The starting design was a 67-residue helical minibinder set against a PIN domain-containing protein from Cyanophyceae, which it met mainly through its second and third helices. All structures and binding effects described here were computed, not measured in a laboratory.

Target: MKTVFADTGFWIALLNPKDRWHRKSLTLYQSLEAQQVRVITSEMVLTELLNFFSKFHSFARKEVALRVQQMKQHPNVTVIPQNTKQFDLALELYLQREDKQWSLTDCCSFLIMKELDITTALAHDKHFIQAGFQNLLNDE

Starting design: MSEVLQRLKSRLKEKYGGSWEDFEEYYTIWGIKDISELVSALAFFMEMFDDDDEEDLELLEELLEEA

A model of the two together, with the target as the first chain:
């Protein structure tokens, strides 16, 4: 069974009809669902997603919250809960890589992917490439 | 309600074209079928596109009051 990690940028693209990646994300998600691909994400990623939409008015905030609730119920989507061990390991990576502009969320995502042997990200952020992973959302 | 809803959908389709068509696929992905949920999603779409057209807003307001 194929497994992918979904980054904040993918979820934003899927939910935001103005995102340049919106059409590609819809197509990609439908294809992955049809193939019953397992999608792994994290509470830290979903926190970033909800925070991104927090600056919009009430309709956007409500819509995104409802879709997050649906994600958590979806049989093919697994949301990794936040915990102290995960946070501490991510912070350690954050400190170690002084040469990168990786967010704490990026570091957490990379460690989850490594632990679960996931090599492919549902993402367009170049940080995933820098960390040695492959992105499914590409310009081509 | 059906006439008001169809009129607003027609106006959004004409105004936003492919973006609207992509958003109709969004409904499918999330299984949005309930009329109140459809109206909420339309409001969300209009909010994201900053649709401040008076007729669009009047149609939306009527739908929100009925839903």
């Amino acid at each position: 069974m194929k497994t992918v990690f979904a980054d904040t940028g993918f979820w934003i693209a899927l939910l935001n009809p103005k995102d340049r990646w919106h059409r590609k994300s819809l197509t990609l998600y439908q294809s992955l669902e049809a193939q019953q691909v397992r999608v792994i994400t994290s509470e830290m990623v979903l926190t970033e997603l909800l925070n991104f939409f927090s600056k919009f008015h009430s309709f956007a905030r409500k819509e995104v919250a409802l879709r997050v609730q649906q994600m958590k119920q979806h049989p093919n989507v697994t949301v990794i809960p936040q915990n102290t061990k995960q946070f501490d390991l991510a912070l350690e990576l954050y400190l170690q890589r002084e040469d990168k502009q990786w967010s704490l969320t990026d570091c957490c995502s990379f460690l989850i992917m490594k632990e679960l042997d996931i090599t492919t990200a549902l993402a367009h952020d170049k940080h995933f490439i820098q960390a040695g992973f492959q992105n499914l959302l590409n310009d081509e | 309600m059906s006439e008001v809803l169809q009129r607003l959908k027609s106006r959004l389709k004409e105004k936003y074209g492919g973006s609207w068509e992509d958003f109709e696929e969004y409904y499918t992905i999330w299984g949005i079928k309930d009329i109140s949920e459809l109206v909420s999603a339309l409001a969300f779409f209009m909010e994201m596109f900053d649709d401040d057209d008076e007729e669009d807003l009047e149609l939306l307001e009527e739908l929100l009051e009925e839903a």

On binder helix 2, Tyr26, Ile29 and Trp30 lay against a target surface that included Leu14, Leu15, Leu26, Tyr29 and Met71. Binder Asp22 formed a salt bridge with target Arg23, and binder Tyr26 hydrogen-bonded to target Glu63. On helix 3, Phe44, Phe45, Met48 and Phe49 clustered around the target's loop residue Pro17, while Ala43 and Glu47 reached target Phe59. Each trial mutated the best design so far and was compared with it.

Trial 1, I29D, was predicted to be a clear loser, binding far worse. Ile29, on binder helix 2, had rested against target Leu26, Tyr29 and Gln30; with aspartate there, the binder could not be placed reliably. A charge on this largely nonpolar patch probably cost both hydrophobic contact and favorable hydration. The starting design was kept.

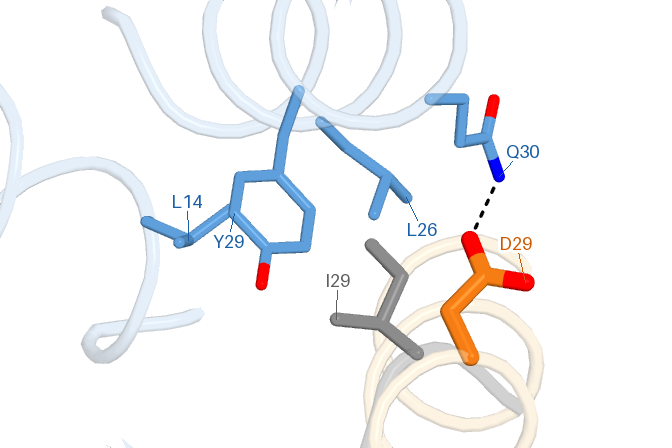
I29D beside target Leu26, Tyr29 and Gln30, with the old side chain in gray, the new one in orange and target residues in blue. The close-ups each come from a single predicted structure, whose polar contacts are dashed; the description keeps to bonds found in a majority of the models.

In trial 2, M48F, the binder ended up with worse predicted binding. Met48 on helix 3 had touched target Pro17 and Phe56. Phenylalanine kept these, reached target Asn16, Lys18, Phe53 and Ala60, and made a backbone hydrogen bond to Lys18. The broader contact did not explain the loss, though a rigid ring may fit less comfortably than a flexible methionine. The mutation was dropped.

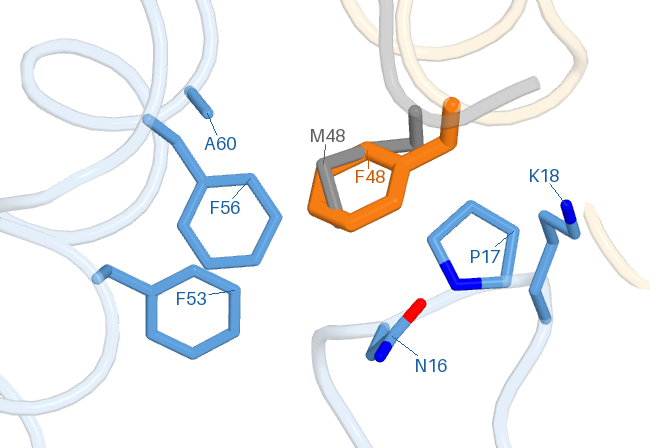
M48F with target Asn16, Pro17, Lys18, Phe53, Phe56 and Ala60.

The trial 3 variant, E3P+F49M, was predicted to enhance affinity. Position 3, in binder helix 1, had no stable contact with the target as either residue. Met49 met target Pro17 and Lys18, as Phe49 had. Elsewhere, binder Asp22 gained target Leu26, Met48 gained Asn16, and Glu47 traded side-chain contact with Phe59 for Ala60, while binder Phe23 left Pro17. The interface may have settled slightly differently, but neither mutation could be credited alone. This variant became the best design so far.

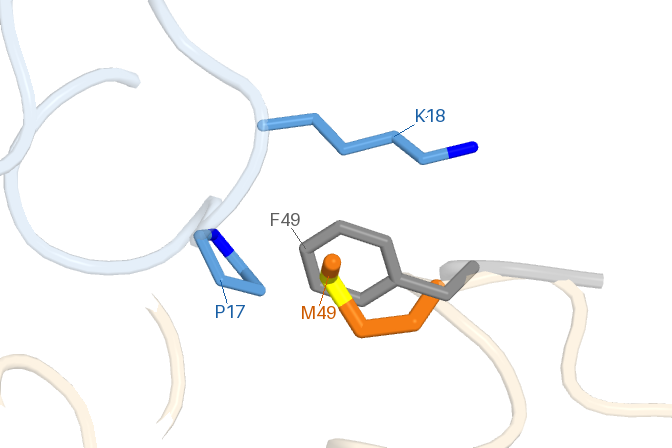
F49M next to target Pro17 and Lys18.

For trial 4, W30F, the computed result was essentially no change in binding. Like Trp30 on helix 2, phenylalanine lay against target Leu14, Leu15, Arg67 and Gln70 and kept the backbone hydrogen bond to Gln70. It lost target Met71, while binder Ile32 picked up Arg67. The smaller ring apparently filled enough of the site, but it was not adopted.

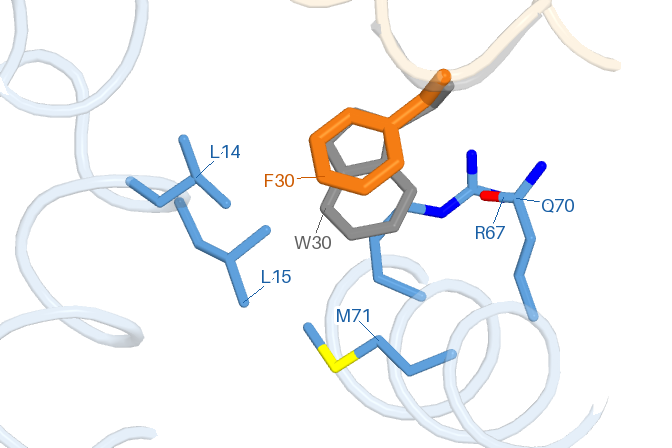
W30F among target Leu14, Leu15, Arg67, Gln70 and Met71.

Trial 5, E25S+I29E, lost heavily in predicted binding and was discarded. On helix 2, Glu25 had hydrogen-bonded to target Gln30, and Ile29 had covered target Leu26 and Tyr29. The variant had no dependable bound structure. Given trial 1, an acid at position 29 was the likelier cause, although shortening Glu25 may have contributed.

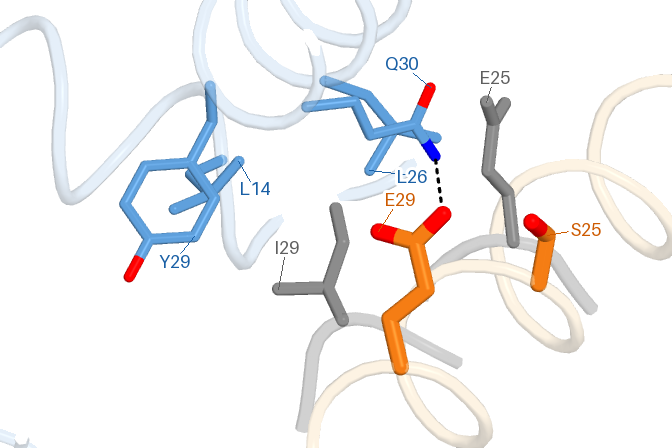
E25S+I29E facing target Leu26, Tyr29 and Gln30.

With Y26R+A43F in trial 6, the binder was expected to bind far worse. Binder Tyr26 had contacted target Leu15 and hydrogen-bonded to Glu63, and Ala43 on helix 3 had sat against target Phe59. No credible complex emerged. Arginine might be a poor substitute for a ring beside leucine, and phenylalanine might not fit in an alanine's space, but these effects were not separated. Both mutations were dropped.

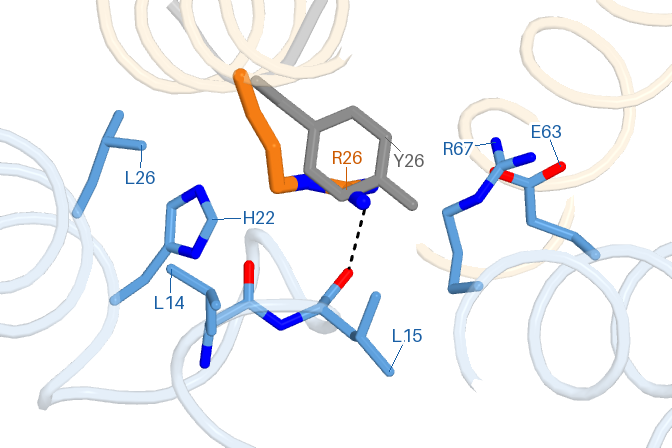
Y26R near target Leu15, Leu26, Glu63 and Arg67.

The trial 7 variant, F45A, had sharply lower predicted affinity and was rejected. Phe45 on helix 3 had touched only target Pro17, yet without its ring the binding mode became uncertain. Aromatic rings stack well against proline, so this small contact may have been an anchor; the ring may also have supported the binder's own fold.

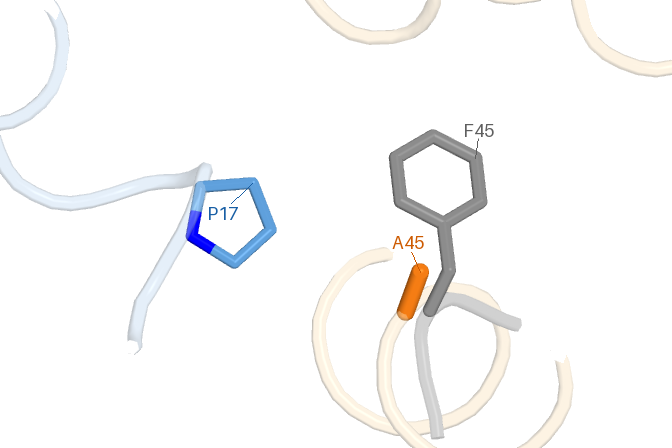
F45A opposite target Pro17.

The prediction for trial 8, F45M+M48V, was a large loss. Met45 made no lasting contact with the target, where Phe45 had met Pro17. Val48 kept target Pro17 and gained Lys18, including a backbone hydrogen bond, but gave up Asn16, Phe53 and Phe56. New contacts from binder Tyr26 to target Arg67 and binder Phe44 to target Leu15 evidently did not compensate. The result again suggested a need for a ring at position 45, though the short valine could share the blame. Neither mutation was kept.

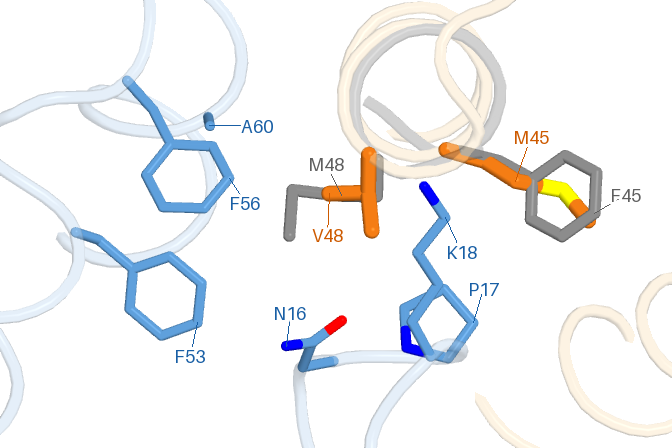
F45M+M48V around target Asn16, Pro17, Lys18, Phe53 and Phe56.

Trial 9, I35L+M48I, came out a loser in predicted binding. Position 35, in binder helix 3, stayed off the target before and after. Ile48 retained target Pro17 and Phe56 and added Lys18 with a backbone hydrogen bond, but lost Asn16 and Phe53. Binder Glu47 also lost its nonpolar contact with target Ala60, while binder Phe23 and Tyr26 regained Pro17 and Arg67, respectively. Either altered fit at the interface or a change within the binder could have been responsible, and the pair was set aside.

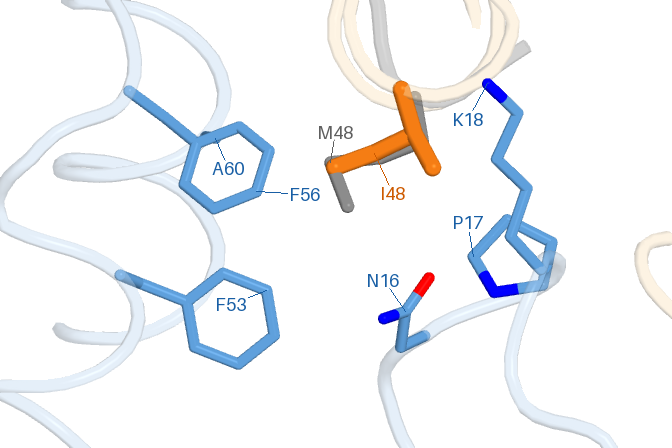
M48I with target Asn16, Pro17, Lys18, Phe53 and Phe56.

After F45W in trial 10, the binder was modelled as binding better. Tryptophan lay against target Pro17, as phenylalanine had. Binder Ile32 gained target Arg67, while binder Glu47 lost a hydrogen bond to the Phe59 backbone and its nonpolar contact with Ala60. The larger ring plausibly covered the proline more fully, consistent with the losses in variants carrying alanine or methionine here. The best design so far now carried E3P+F49M+F45W.

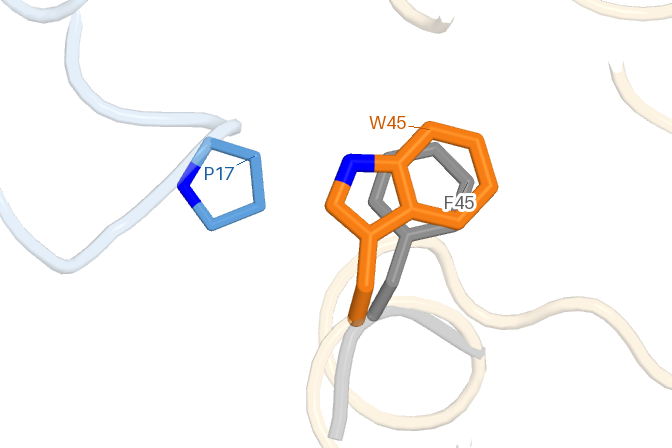
F45W beside target Pro17.

The trial 11 variant, D22E+A41K, was computed to lower affinity greatly. Asp22 on helix 2 had formed a salt bridge with target Arg23 and touched Leu26, while Ala41 on helix 3 had only grazed target Glu63. No trustworthy placement was found for the variant. The longer acid may have upset the salt bridge, or lysine may have been too bulky despite the nearby opposite charge. The pair was rejected with the cause unresolved.

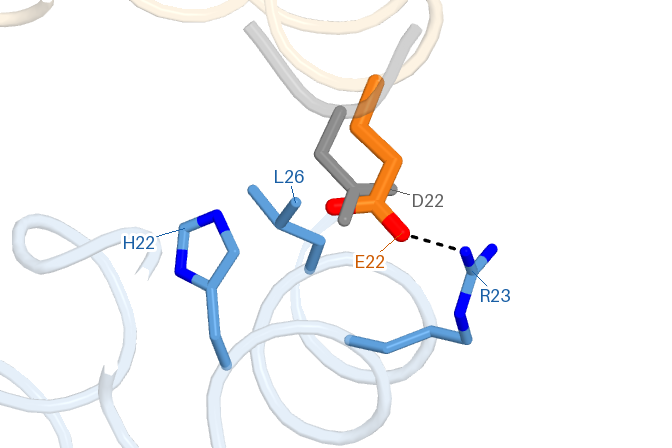
D22E alongside target His22, Arg23 and Leu26.

Trial 12 applied W30F to the design containing Trp45, and the predicted effect was negligible. Phenylalanine again gave up target Met71 while preserving the contacts with Leu14, Leu15, Arg67 and Gln70 and the backbone hydrogen bond. Reaching Met71 therefore seemed dispensable. Trp30 stayed.

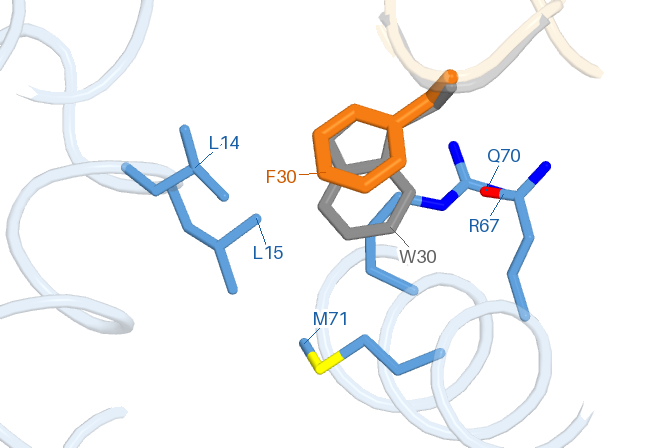
W30F with target Leu14, Leu15, Arg67, Gln70 and Met71.

Trial 13, S40N, was neutral for predicted binding. Ser40 on helix 3 had just brushed target Lys62. Asparagine lay against Lys62 and Phe59 and hydrogen-bonded to the Phe59 backbone, and binder Phe44 gained target Leu15 and Phe53. However, binder Glu47 lost its hydrogen bond to the target Ala60 backbone, and binder Asp50 its salt bridge with target Lys18. The gains and losses may have cancelled, and serine was retained.

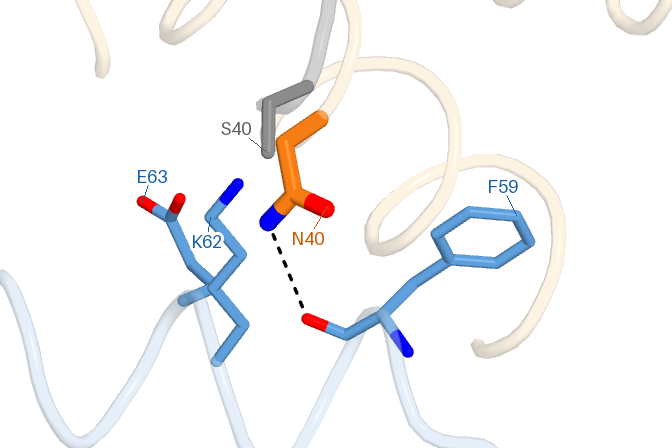
S40N near target Phe59, Lys62 and Glu63.

With Y26E+M49R in trial 14, predicted binding ended up far worse. Binder Tyr26 had lain against target Leu15, Leu26 and Glu63, and binder Met49 against target Pro17 and Lys18. The variant yielded no convincing bound arrangement. Glutamate would face the acidic Glu63 and arginine the basic Lys18, so either could have caused repulsion. As in trial 6, loss of the tyrosine was implicated but not isolated. Neither mutation was carried forward.

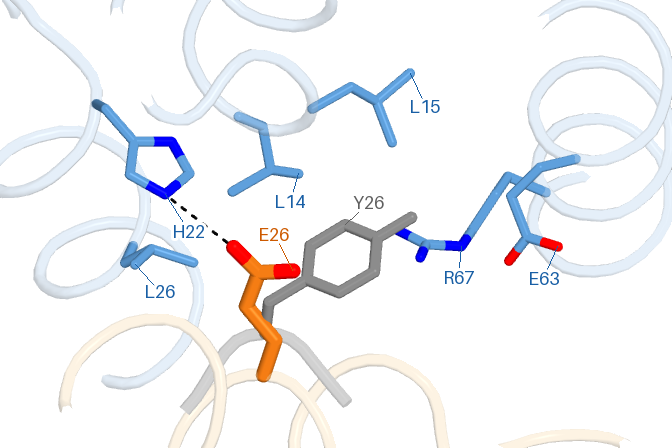
Y26E facing target Leu15, Leu26, Glu63 and Arg67.

The trial 15 variant, M48I+D50E, was predicted to preserve affinity. Ile48 kept methionine's contacts with target Pro17 and Phe56 and added Lys18. In the binder loop after helix 3, Glu50 maintained the salt bridge that Asp50 had made with Lys18. Isoleucine thus appeared tolerable here, so the loss in trial 9 may have reflected I35L or the earlier background. The best design so far was unchanged.

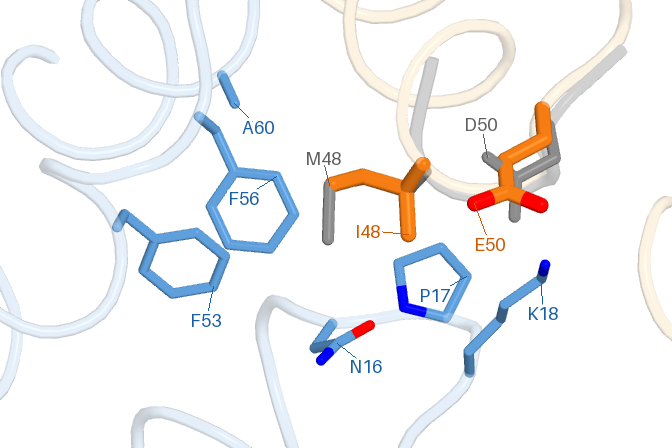
M48I+D50E around target Pro17, Lys18 and Phe56.

For trial 16, W30F+L59D, the computed outcome was no appreciable change. Phe30 once more held all of tryptophan's target partners except Met71, and binder Asp22 gained target His22. Binder position 59, in helix 4, made no persistent target contact as leucine or aspartate, which probably explained why a charge was tolerated there. The pair was not adopted.

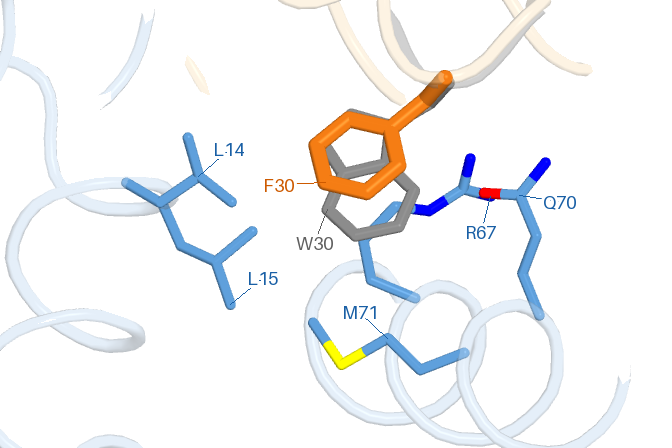
W30F set against target Leu14, Leu15, Arg67, Gln70 and Met71.

Trial 17, D50E alone, also rated as neutral for predicted binding. Either acid formed the salt bridge with target Lys18, presumably because the binder loop and the flexible lysine could absorb the extra length. This suggested that M48I had itself had little effect in trial 15. Asp50 was kept.

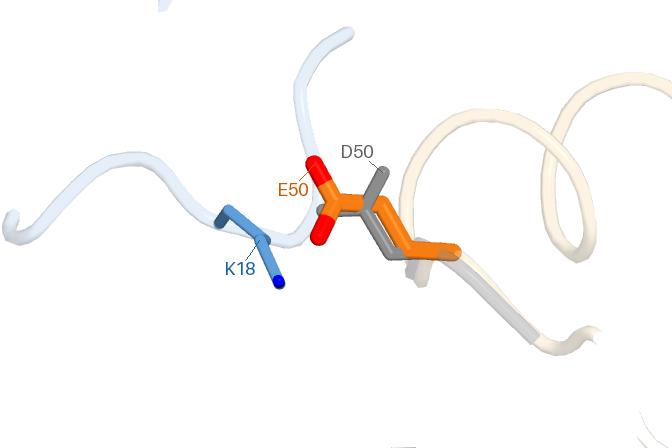
D50E next to target Lys18.

When trial 18 applied M48F to the design containing Trp45, the binder was again predicted to bind worse. Phenylalanine added target Asn16, Phe53 and Ala60 to methionine's Pro17 and Phe56. Meanwhile, binder Glu47 lost its hydrogen bond to the Ala60 backbone, and binder Asp50 its salt bridge with Lys18. The ring may have displaced its neighbors, although the same bonds were lost without penalty in trial 13. Methionine was retained.

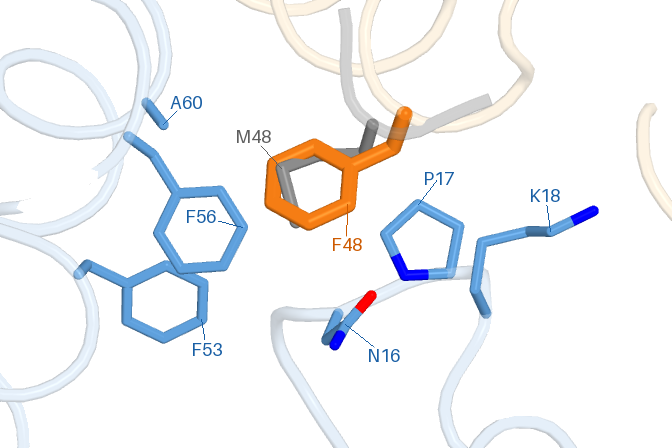
M48F among target Asn16, Pro17, Phe53, Phe56 and Ala60.

The best design overall was that of trial 10, carrying E3P+F45W+F49M. It was predicted to bind far better than the starting design, and its interface was modelled with confidence.

Final design: MSPVLQRLKSRLKEKYGGSWEDFEEYYTIWGIKDISELVSALAFWMEMMDDDDEEDLELLEELLEEA

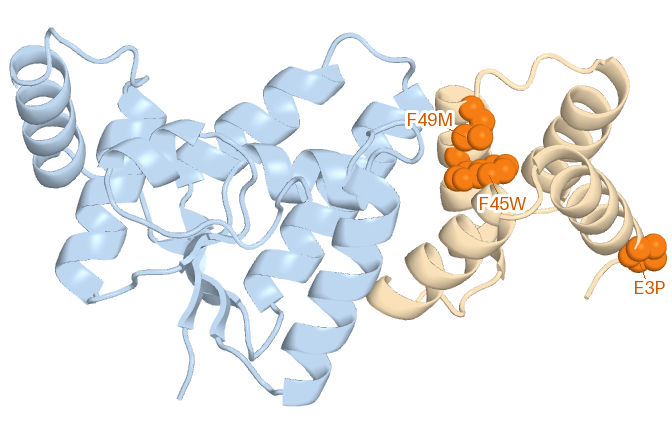
The whole final complex, with the target in pale blue, the binder in pale orange and the side chains that differ from the start as orange spheres.

For this target, the predictions favored a binder covering two largely nonpolar patches. At target Pro17, they favored a large aromatic residue at binder position 45, with tryptophan ahead of phenylalanine. Beside it, methionine suited position 48, where isoleucine was tolerated in the Trp45 design, and methionine served at 49. At the patch around target Leu14, Leu15, Leu26 and Tyr29, they favored a hydrophobic isoleucine at binder position 29, either tryptophan or phenylalanine at 30, and retaining Tyr26 with its hydrogen bond to target Glu63. Binder Phe44, never varied, lay against target Phe59, Ala60 and Glu63. Around these patches, binder acids paired with basic target residues: Asp22 with Arg23, Glu37 with Arg67, and either acid at 50 with Lys18.

The predictions argued against an acid at binder position 29, removing the ring at 45, and phenylalanine at 48. Charges at 26 or 49, larger residues at 41 or 43, and a longer acid at 22 also called for caution, though these were tried only in pairs. Added contacts alone were not enough to improve predicted binding.